Side-chain substitutions in a minibinder for a DUF1330 protein

The surface covered by this binder is formed by two helical stretches of the target, one near its N-terminus and one much later in the chain, together with the loop leading into the first. The target is a DUF1330 domain-containing protein from Halopseudomonas, possibly a single domain of it, and the binder has 93 residues and three helices. All structures and binding outcomes described here are computed, not measured.

Target sequence: MPSLDSSASQIKTLSDKVPADAAIQMLNLLRFNAHGEYPSGTDAHPCSGRDAYARYLRAVADSMAAVGAHIRLQSRVLHTLIAPQGEQWDEVLVFEFPSLAAFLSLLEDEQYKEAAVHRTAALMDSRLVCTTEA

Starting binder: QIKLEDLKKLRRYLKRQAKKNPSKRIDYIAFDYFYDDVKRKLKKSGDKDKDSVSFSDFSKADVEYYEEEYSRFTEGGKEFDADESASSFFSSQ

Structure prediction before any mutation:
Amino acid sequence: MPSLDSSASQIKTLSDKVPADAAIQMLNLLRFNAHGEYPSGTDAHPCSGRDAYARYLRAVADSMAAVGAHIRLQSRVLHTLIAPQGEQWDEVLVFEFPSLAAFLSLLEDEQYKEAAVHRTAALMDSRLVCTTEA
Amino acid sequence: QIKLEDLKKLRRYLKRQAKKNPSKRIDYIAFDYFYDDVKRKLKKSGDKDKDSVSFSDFSKADVEYYEEEYSRFTEGGKEFDADESASSFFSSQ
């Protein structure tokens, strides 16, 4: 099943699982659409899904910086070696946040919320996993 | 069904609780995401008169989340802001 958006119940659960003062890494697995799938009636120029995601990253760059987030890893996937049949990924992207509070501040940011149109246009599937140093 | 009117009241309540008690900030943020999701579903419907969405449009976990927050809201109702919406809600209890 494709999974593109956080749910309220998962966001609520996050605060129960994450230490208050720990830096966290938000690991993204991304599968891009071949073409950006913007809503009907949008005059967006045609682009690939990967290019639409680049638009998303540019649109959120100031919001990410404002909360102290930075890219820890951004890598093109060459092969998904172990996964359920049919599961494929195109990119791994890891953001590091100084704390859960920093991540929550991003979720409240209006510019971040408005950029979602680009992310939705870009992605066929995704995973978002919250981690911290072992 | 999940009614937009109930969501607006609950969102306001949770925002006020988050201002009073920083530990409640996450409750407001999670609910604000839920509220935005309902608004998107209503917008996609194209029916400007529609004011509710089906529980079937959400996961069981998100429905349980909403019902639990709504229950807490009704139990804490007298602390609700002096907004006329809140006063009207209490009067109907």
């Amino acid at each position: 099943m494709p999974s593109l958006d956080s749910s309220a119940s998962q966001i609520k659960t996050l605060s129960d699982k994450v230490p208050a003062d720990a830096a966290i890494q938000m690991l993204n697995l991304l599968r891009f659409n071949a073409h950006g799938e913007y809503p009907s009636g949008t005059d967006a120029h045609p682009c690939s899904g990967r290019d639409a995601y680049a638009r998303y990253l540019r649109a959120v760059a100031d919001s990410m910086a404002a909360v102290g987030a930075h890219i820890r890893l951004q890598s093109r996937v060459l092969h998904t070696l172990i996964a359920p049949q049919g599961e494929q990924w195109d990119e791994v992207l890891v953001f590091e946040f100084p704390s859960l509070a920093a991540f929550l501040s991003l979720l409240e940011d209006e510019q971040y919320k408005e950029a979602a149109v680009h992310r939705t246009a870009a992605l066929m599937d995704s995973r978002l996993v919250c981690t911290t140093e072992a | 069904q999940i009614k937009l009117e109930d969501l607006k009241k609950l969102r306001r309540y949770l925002k006020r609780q988050a201002k009073k008690n920083p530990s409640k900030r996450i409750d407001y943020i999670a609910f604000d995401y839920f509220y935005d999701d309902v608004k998107r579903k209503l917008k996609k419907s194209g029916d400007k008169d529609k004011d509710s969405v089906s529980f079937s449009d959400f996961s069981k976990a998100d429905v349980e989340y909403y019902e639990e927050e709504y229950s807490r809201f009704t139990e804490g109702g007298k602390e609700f802001d002096a907004d006329e919406s809140a006063s009207s809600f209490f009067s109907s209890q």

Each candidate is made from the working design, the most favorable one up to that point, and is compared with it. Substitutions are always in the binder.

The first candidate changes I to V at position 26 and Y to L at position 28, both in helix 2, and is predicted to strengthen binding. The starting binder has no reliable placement on the target, whereas now V26 rests against target L104. L28 makes no lasting contact. Smaller side chains may let the helix settle, though their effects cannot be separated. This becomes the working design.

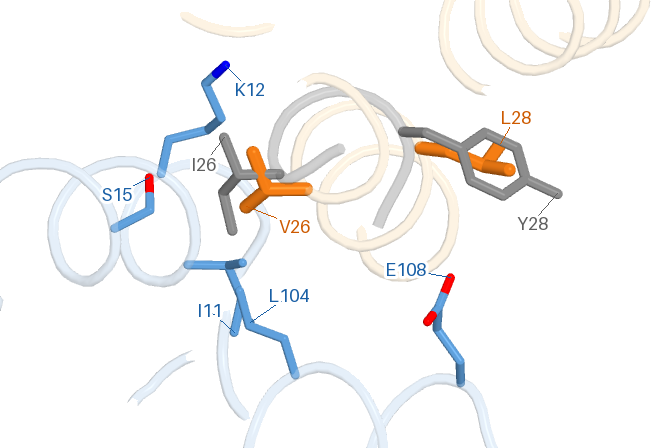
I to V at position 26 and Y to L at position 28 near target I11, K12, L104 and E108, with old side chains gray, new ones orange and target residues blue. The close-ups each come from a single predicted structure, whose polar contacts are dashed; the description keeps to bonds found in a majority of the models.

Changing R to K at position 40 and D to Y at position 62 is computed to be strongly unfavorable. Binder R40 only grazes target D5, but D62, in helix 3, hydrogen bonds with target S9, including its backbone. The candidate cannot be placed reliably, plausibly because a bulky ring cannot reproduce the bonds of a short carboxylate.

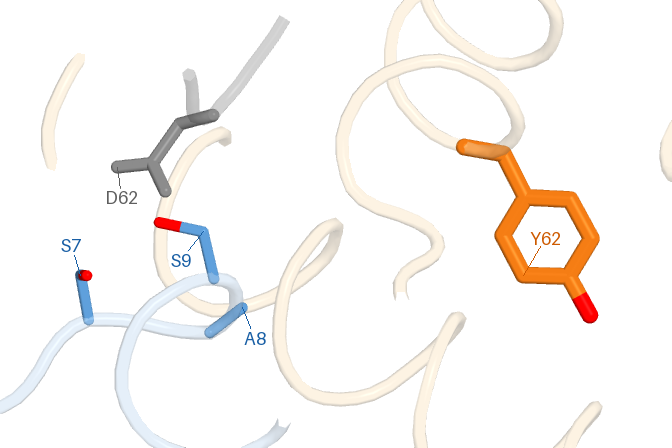
D to Y at position 62, laid onto the earlier design's pose, near target S7, A8 and S9.

The next candidate combines I to L at position 29, Y to R at position 33, R to H at position 40 and E to V at position 69. It is predicted to weaken binding, and its position on the target becomes uncertain. In the working design, I29 lies against target L104, L107 and E108, Y33 covers target S6, I11 and L107, and E69 forms a salt bridge with target K12. Bringing a charge to a largely nonpolar patch and removing that bridge could both be costly.

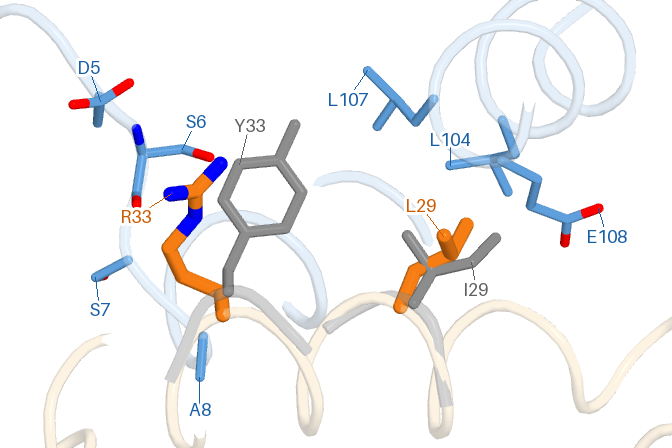
Y to R at position 33 and I to L at position 29 near target S6, L104, L107 and E108.

With R to I at position 25 and A to L at position 61, binding is predicted to weaken greatly. Binder R25, in helix 2, forms a salt bridge with target E108, while A61, in helix 3, just brushes target S9. No dependable complex emerges, and these contacts do not reveal which substitution is responsible.

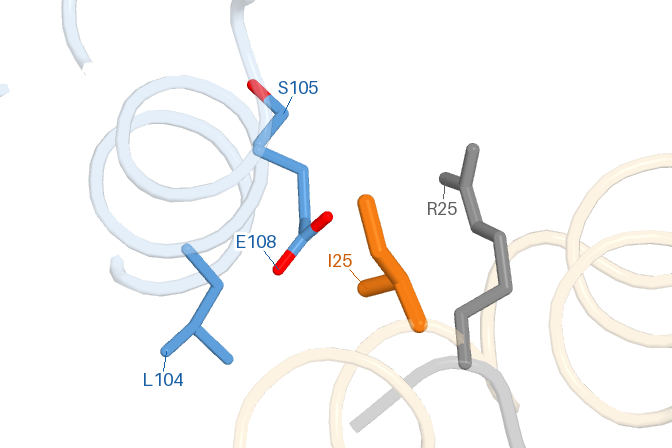
R to I at position 25 near target L104, S105 and E108.

Pairing R to F at position 25 with D to G at position 62 is computed to be highly unfavorable. The side chains that reach target E108 and S9 both disappear, and the binder finds no settled position. Glycine cannot replace the aspartate's hydrogen bonds and may also loosen helix 3.

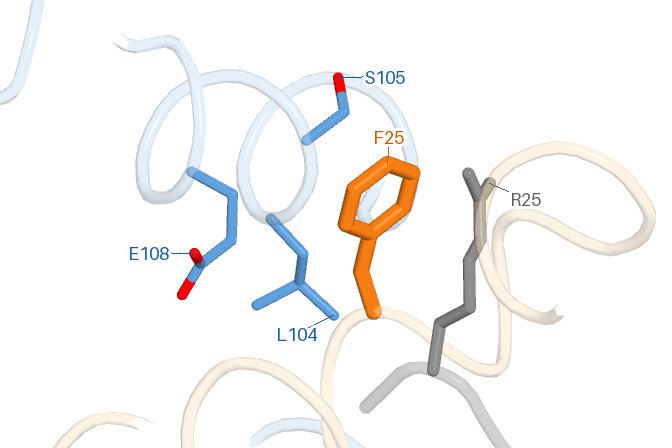
R to F at position 25 near target L104, S105 and E108.

A candidate with A to F at position 30 and Y to F at position 33 is predicted to bind much more weakly. Binder A30 nestles against target A8, I11 and K12, where there is probably little room for a ring. Position 33 loses only a hydroxyl, so crowding at position 30 is the likelier reason that the complex becomes ill defined.

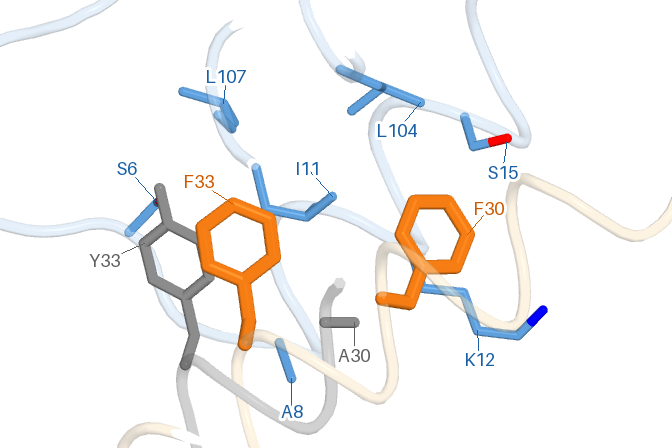
Y to F at position 33 and A to F at position 30 near target A8, I11, K12 and L107.

Substituting R to N at position 40 and A to Q at position 61 leaves predicted binding about the same. N40 gives up the faint contact with target D5, Q61 skims target S9 as alanine does, and binder Y65 gains contact with S9. Both substituted positions appear peripheral, and the working design is retained.

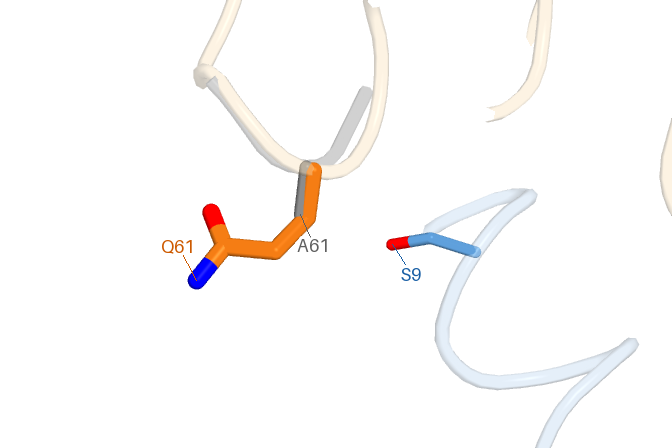
A to Q at position 61 near target S9.

Next come R to Y at position 25, I to F at position 29 and Y to L at position 65, which together are computed to be very unfavorable. No clear binding arrangement survives. A ring at position 29 may be too large for the space beside target L104 and L107, while leucine at position 65 removes the flat face that helix 3 lays against target A8 and K12.

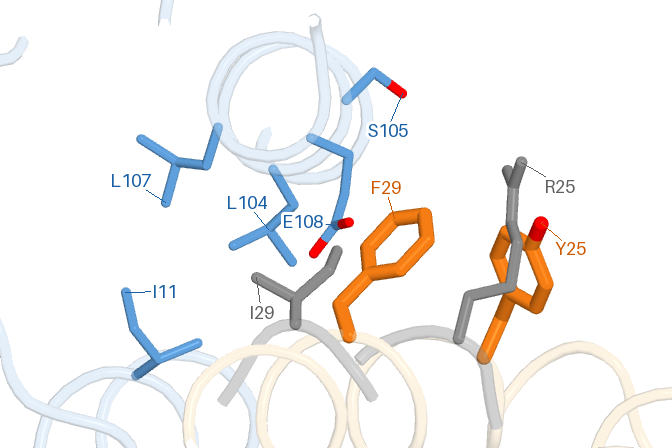
I to F at position 29 and R to Y at position 25 near target I11, L104, L107 and E108.

Combining R to Q at position 25, A to F at position 30 and Y to V at position 65 is predicted to weaken binding sharply, leaving no trustworthy placement. Binder positions 30 and 65 both meet target A8 and K12. Enlarging the small residue and shrinking the large one probably spoils their fit around this helix.

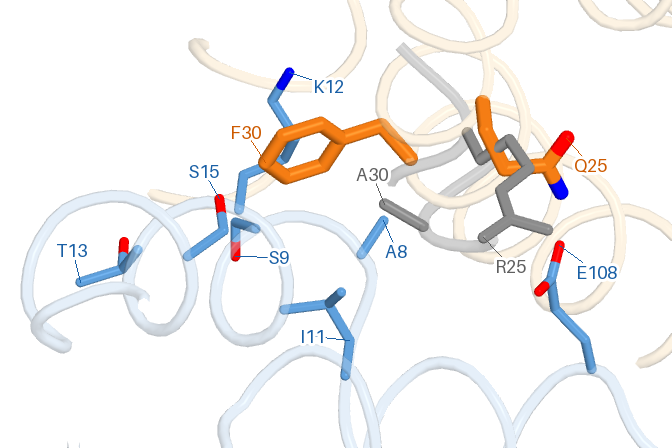
A to F at position 30 and R to Q at position 25, laid onto the earlier design's pose, near target A8, I11, K12 and E108.

The pair A to S at position 30 and A to D at position 61 is computed to be unfavorable, and the binder's placement is again uncertain. Serine brings a hydroxyl into the snug site by target A8, I11 and K12, where it may lack a partner. Aspartate, at the edge near target S9, adds negative charge next to binder D62. Either could contribute.

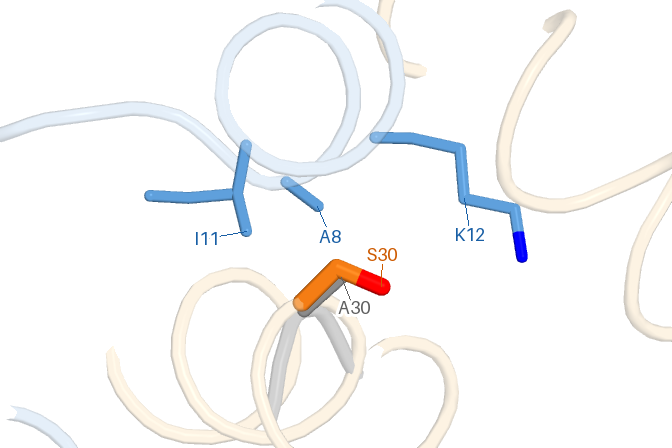
A to S at position 30 near target A8, I11 and K12.

Weaker binding is predicted for Y to W at position 33 together with D to G at position 62. The larger ring may fit poorly by target S6, I11 and L107, but the lost hydrogen bonds to target S9 could equally explain why no firm complex appears.

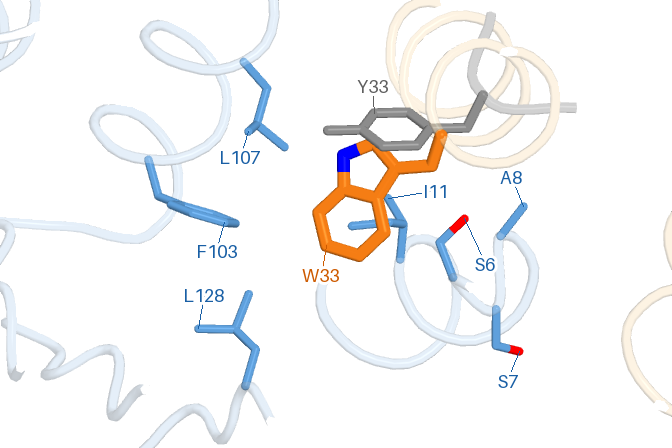
Y to W at position 33 near target S6, I11, F103 and L107.

On its own, Y to F at position 65 is computed to be favorable. Phenylalanine lies against target A8 and K12 just as tyrosine does, so the contacts alone do not explain the gain. The ring presumably suits the alanine methyl and the lysine's hydrocarbon stem, with no need for a hydroxyl. F65 enters the working design.

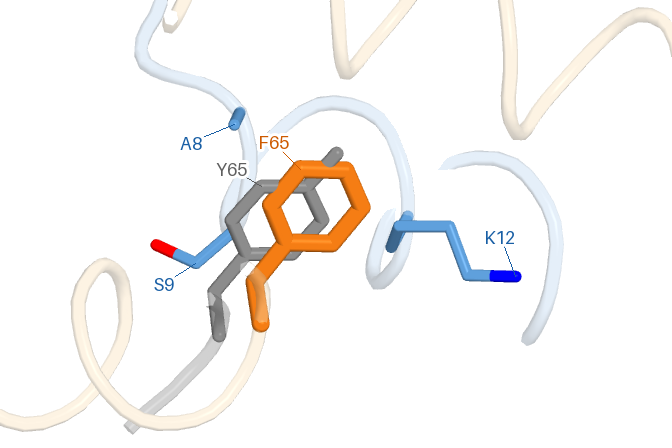
Y to F at position 65 near target A8, S9 and K12.

Changing D to S at position 27, I to M at position 29 and Y to M at position 33 is predicted to weaken binding substantially, and the interface cannot be modelled with confidence. Binder D27 forms a salt bridge with target K12 that serine cannot maintain. Flexible methionines may also fit less precisely against target L104 and L107 from position 29, and S6 and I11 from position 33.

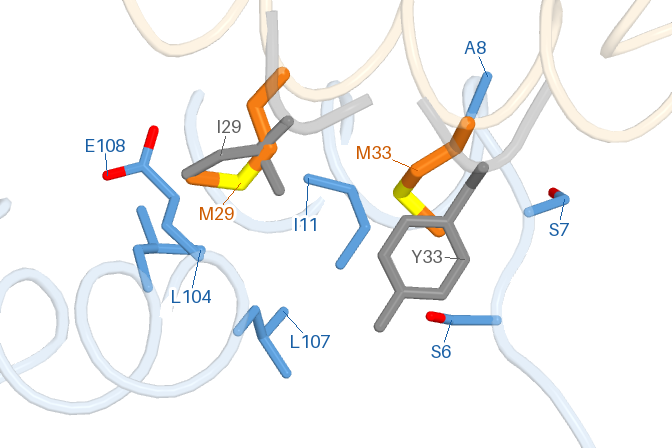
Y to M at position 33 and I to M at position 29 near target S6, I11, L104 and L107.

A candidate carrying R to Q at position 25, I to V at position 29 and Y to V at position 33 is predicted to strengthen binding. Q25 loses the salt bridge to target E108, but keeps a hydrogen bond to S105 and now touches L104. V29 retains target L104, L107 and E108 and adds I11, while V33 stays on target I11 and trades S6 for S7.

Shorter side chains may let helix 2 sit closer. Consistent with this, binder L28 now meets target E108 and binder R11 forms a salt bridge with it, although binder D32 also comes near that like charge. All three substitutions are carried forward.

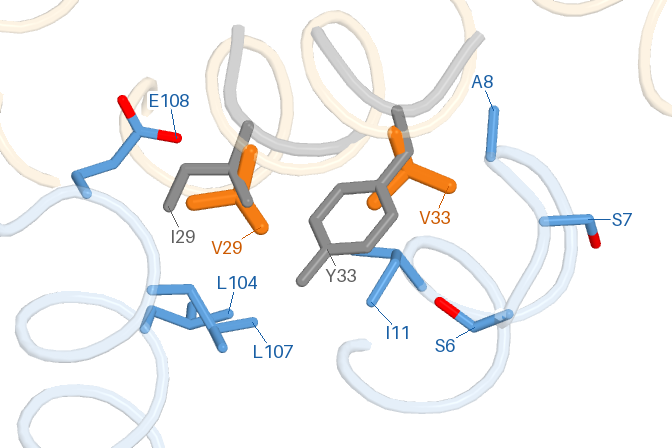
I to V at position 29 and Y to V at position 33 near target S7, I11, L104 and L107.

Introducing Q to L at position 25 with T to K at position 74 is computed to be favorable. L25 keeps the contact with target L104 while giving up the hydrogen bond to S105, and neither residue at position 74 engages the target. Leucine against leucine is a plausible source of the gain, though it is not tested alone. Both join the working design.

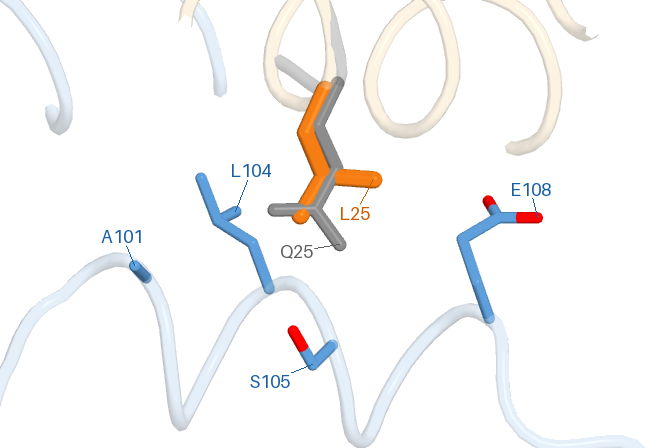
Q to L at position 25 near target A101, L104, S105 and E108.

The single substitution D to F at position 62 is predicted to weaken binding severely. Phenylalanine cannot make the aspartate's hydrogen bonds to target S9, and the binder loses its defined position. With nothing else altered, this loss belongs to position 62, and it agrees with the results for candidates carrying tyrosine or glycine there.

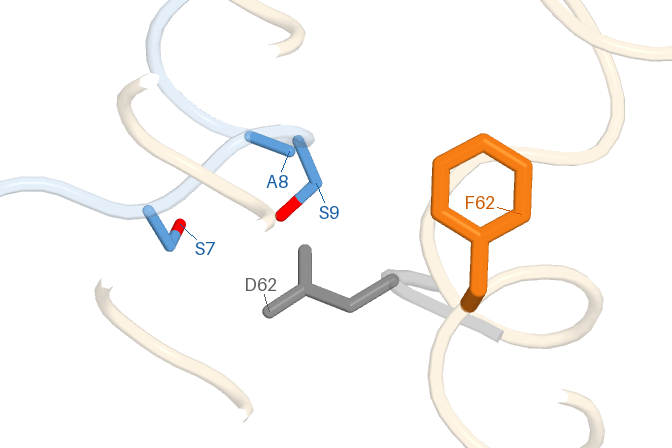
D to F at position 62, laid onto the earlier design's pose, near target S7, A8 and S9.

For D to N at position 49, the computed effect is neutral. This binder loop residue makes no persistent contact with the target in either form, so its charge seems to matter little. The substitution is not kept.

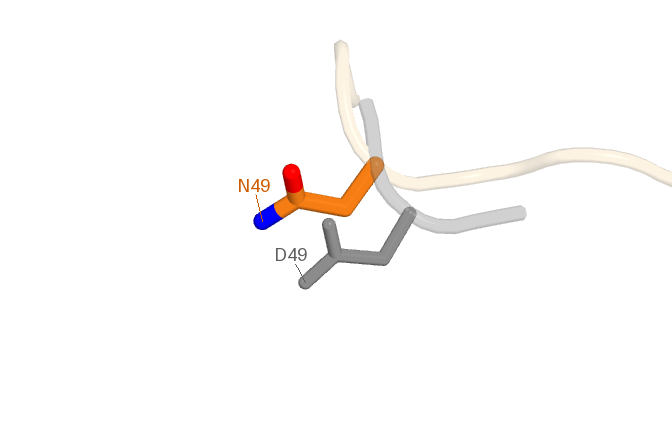
D to N at position 49, with no target residue close enough to draw.

Another candidate joins F to M at position 31, D to S at position 32, S to E at position 52 and S to N at position 92, and is predicted to strengthen binding. Of these positions, only 32 engages the target. D32 pairs with target K113 but sits near the negative E108, whereas S32 gives up the salt bridge and hydrogen bonds to E108. Binder V26 also gains contact with target K12. Relief of repulsion is a reasonable explanation, although the other substitutions may contribute. All four pass into the working design.

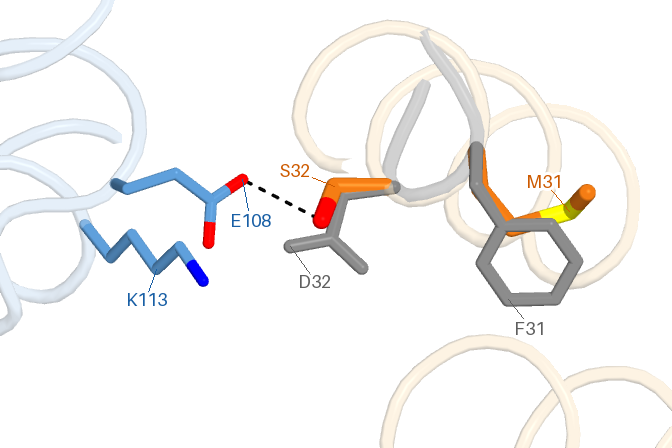
D to S at position 32 and F to M at position 31, with target E108 and K113.

Making L to I at position 10, K to F at position 24 and F to L at position 89 leaves predicted binding essentially unchanged. These sites, one in each binder helix, have no regular contact with the target before or after, and the working design stands.

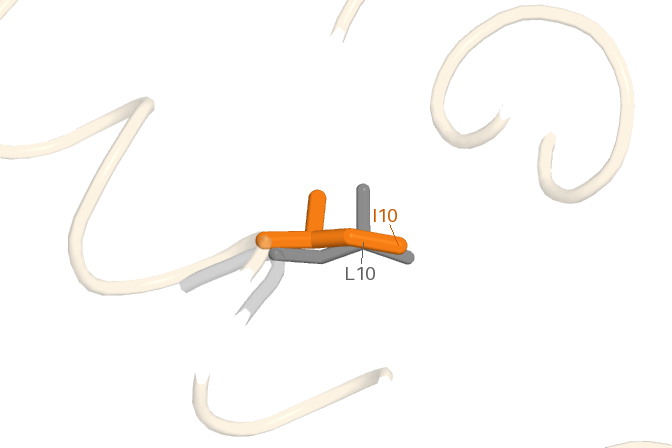
L to I at position 10, with no target residue close enough to draw.

The best design overall is therefore the candidate that introduces M31, S32, E52 and N92, on top of the earlier L25, V26, L28, V29, V33, F65 and K74. Its interface is confidently modelled, and it is predicted to bind far better than the starting design.

Final binder: QIKLEDLKKLRRYLKRQAKKNPSKLVDLVAMSVFYDDVKRKLKKSGDKDKDEVSFSDFSKADVEFYEEEYSRFKEGGKEFDADESASSFFSNQ

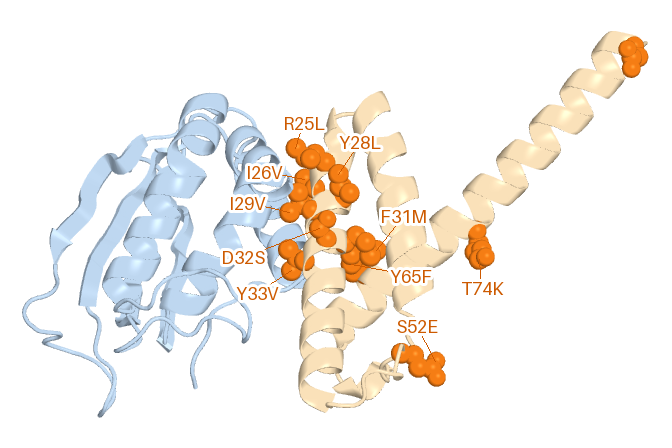
The final complex, with the target pale blue, the binder pale orange and side chains that differ from the start shown as orange spheres.

For this target, the predictions favor a compact nonpolar face on binder helix 2. Leucine at position 25 meets target L104 and S105, valines at 26, 29 and 33 share target I11 and the surface around it, and alanine at 30 fits against target A8, I11 and K12. Binder F34 adds contact with A8, and phenylalanine at 65 covers A8 and K12 from helix 3.

Around this core, the predictions favor aspartate at binder position 62 for target S9, aspartate at 27 for target K12, and a small neutral hydrogen-bonding residue at 32 which, with L28, meets target E108. Binder R40 pairs with target D5 in the final model, though it seems replaceable in an earlier one, and binder R11 remains near the like charge of target K113. The predictions disfavor replacing D62 most clearly. On the less direct evidence of combined substitutions, they also argue against enlarging A30, placing bulky or flexible residues at 29 and 33, removing the ring at 65, and setting a negative charge beside target E108.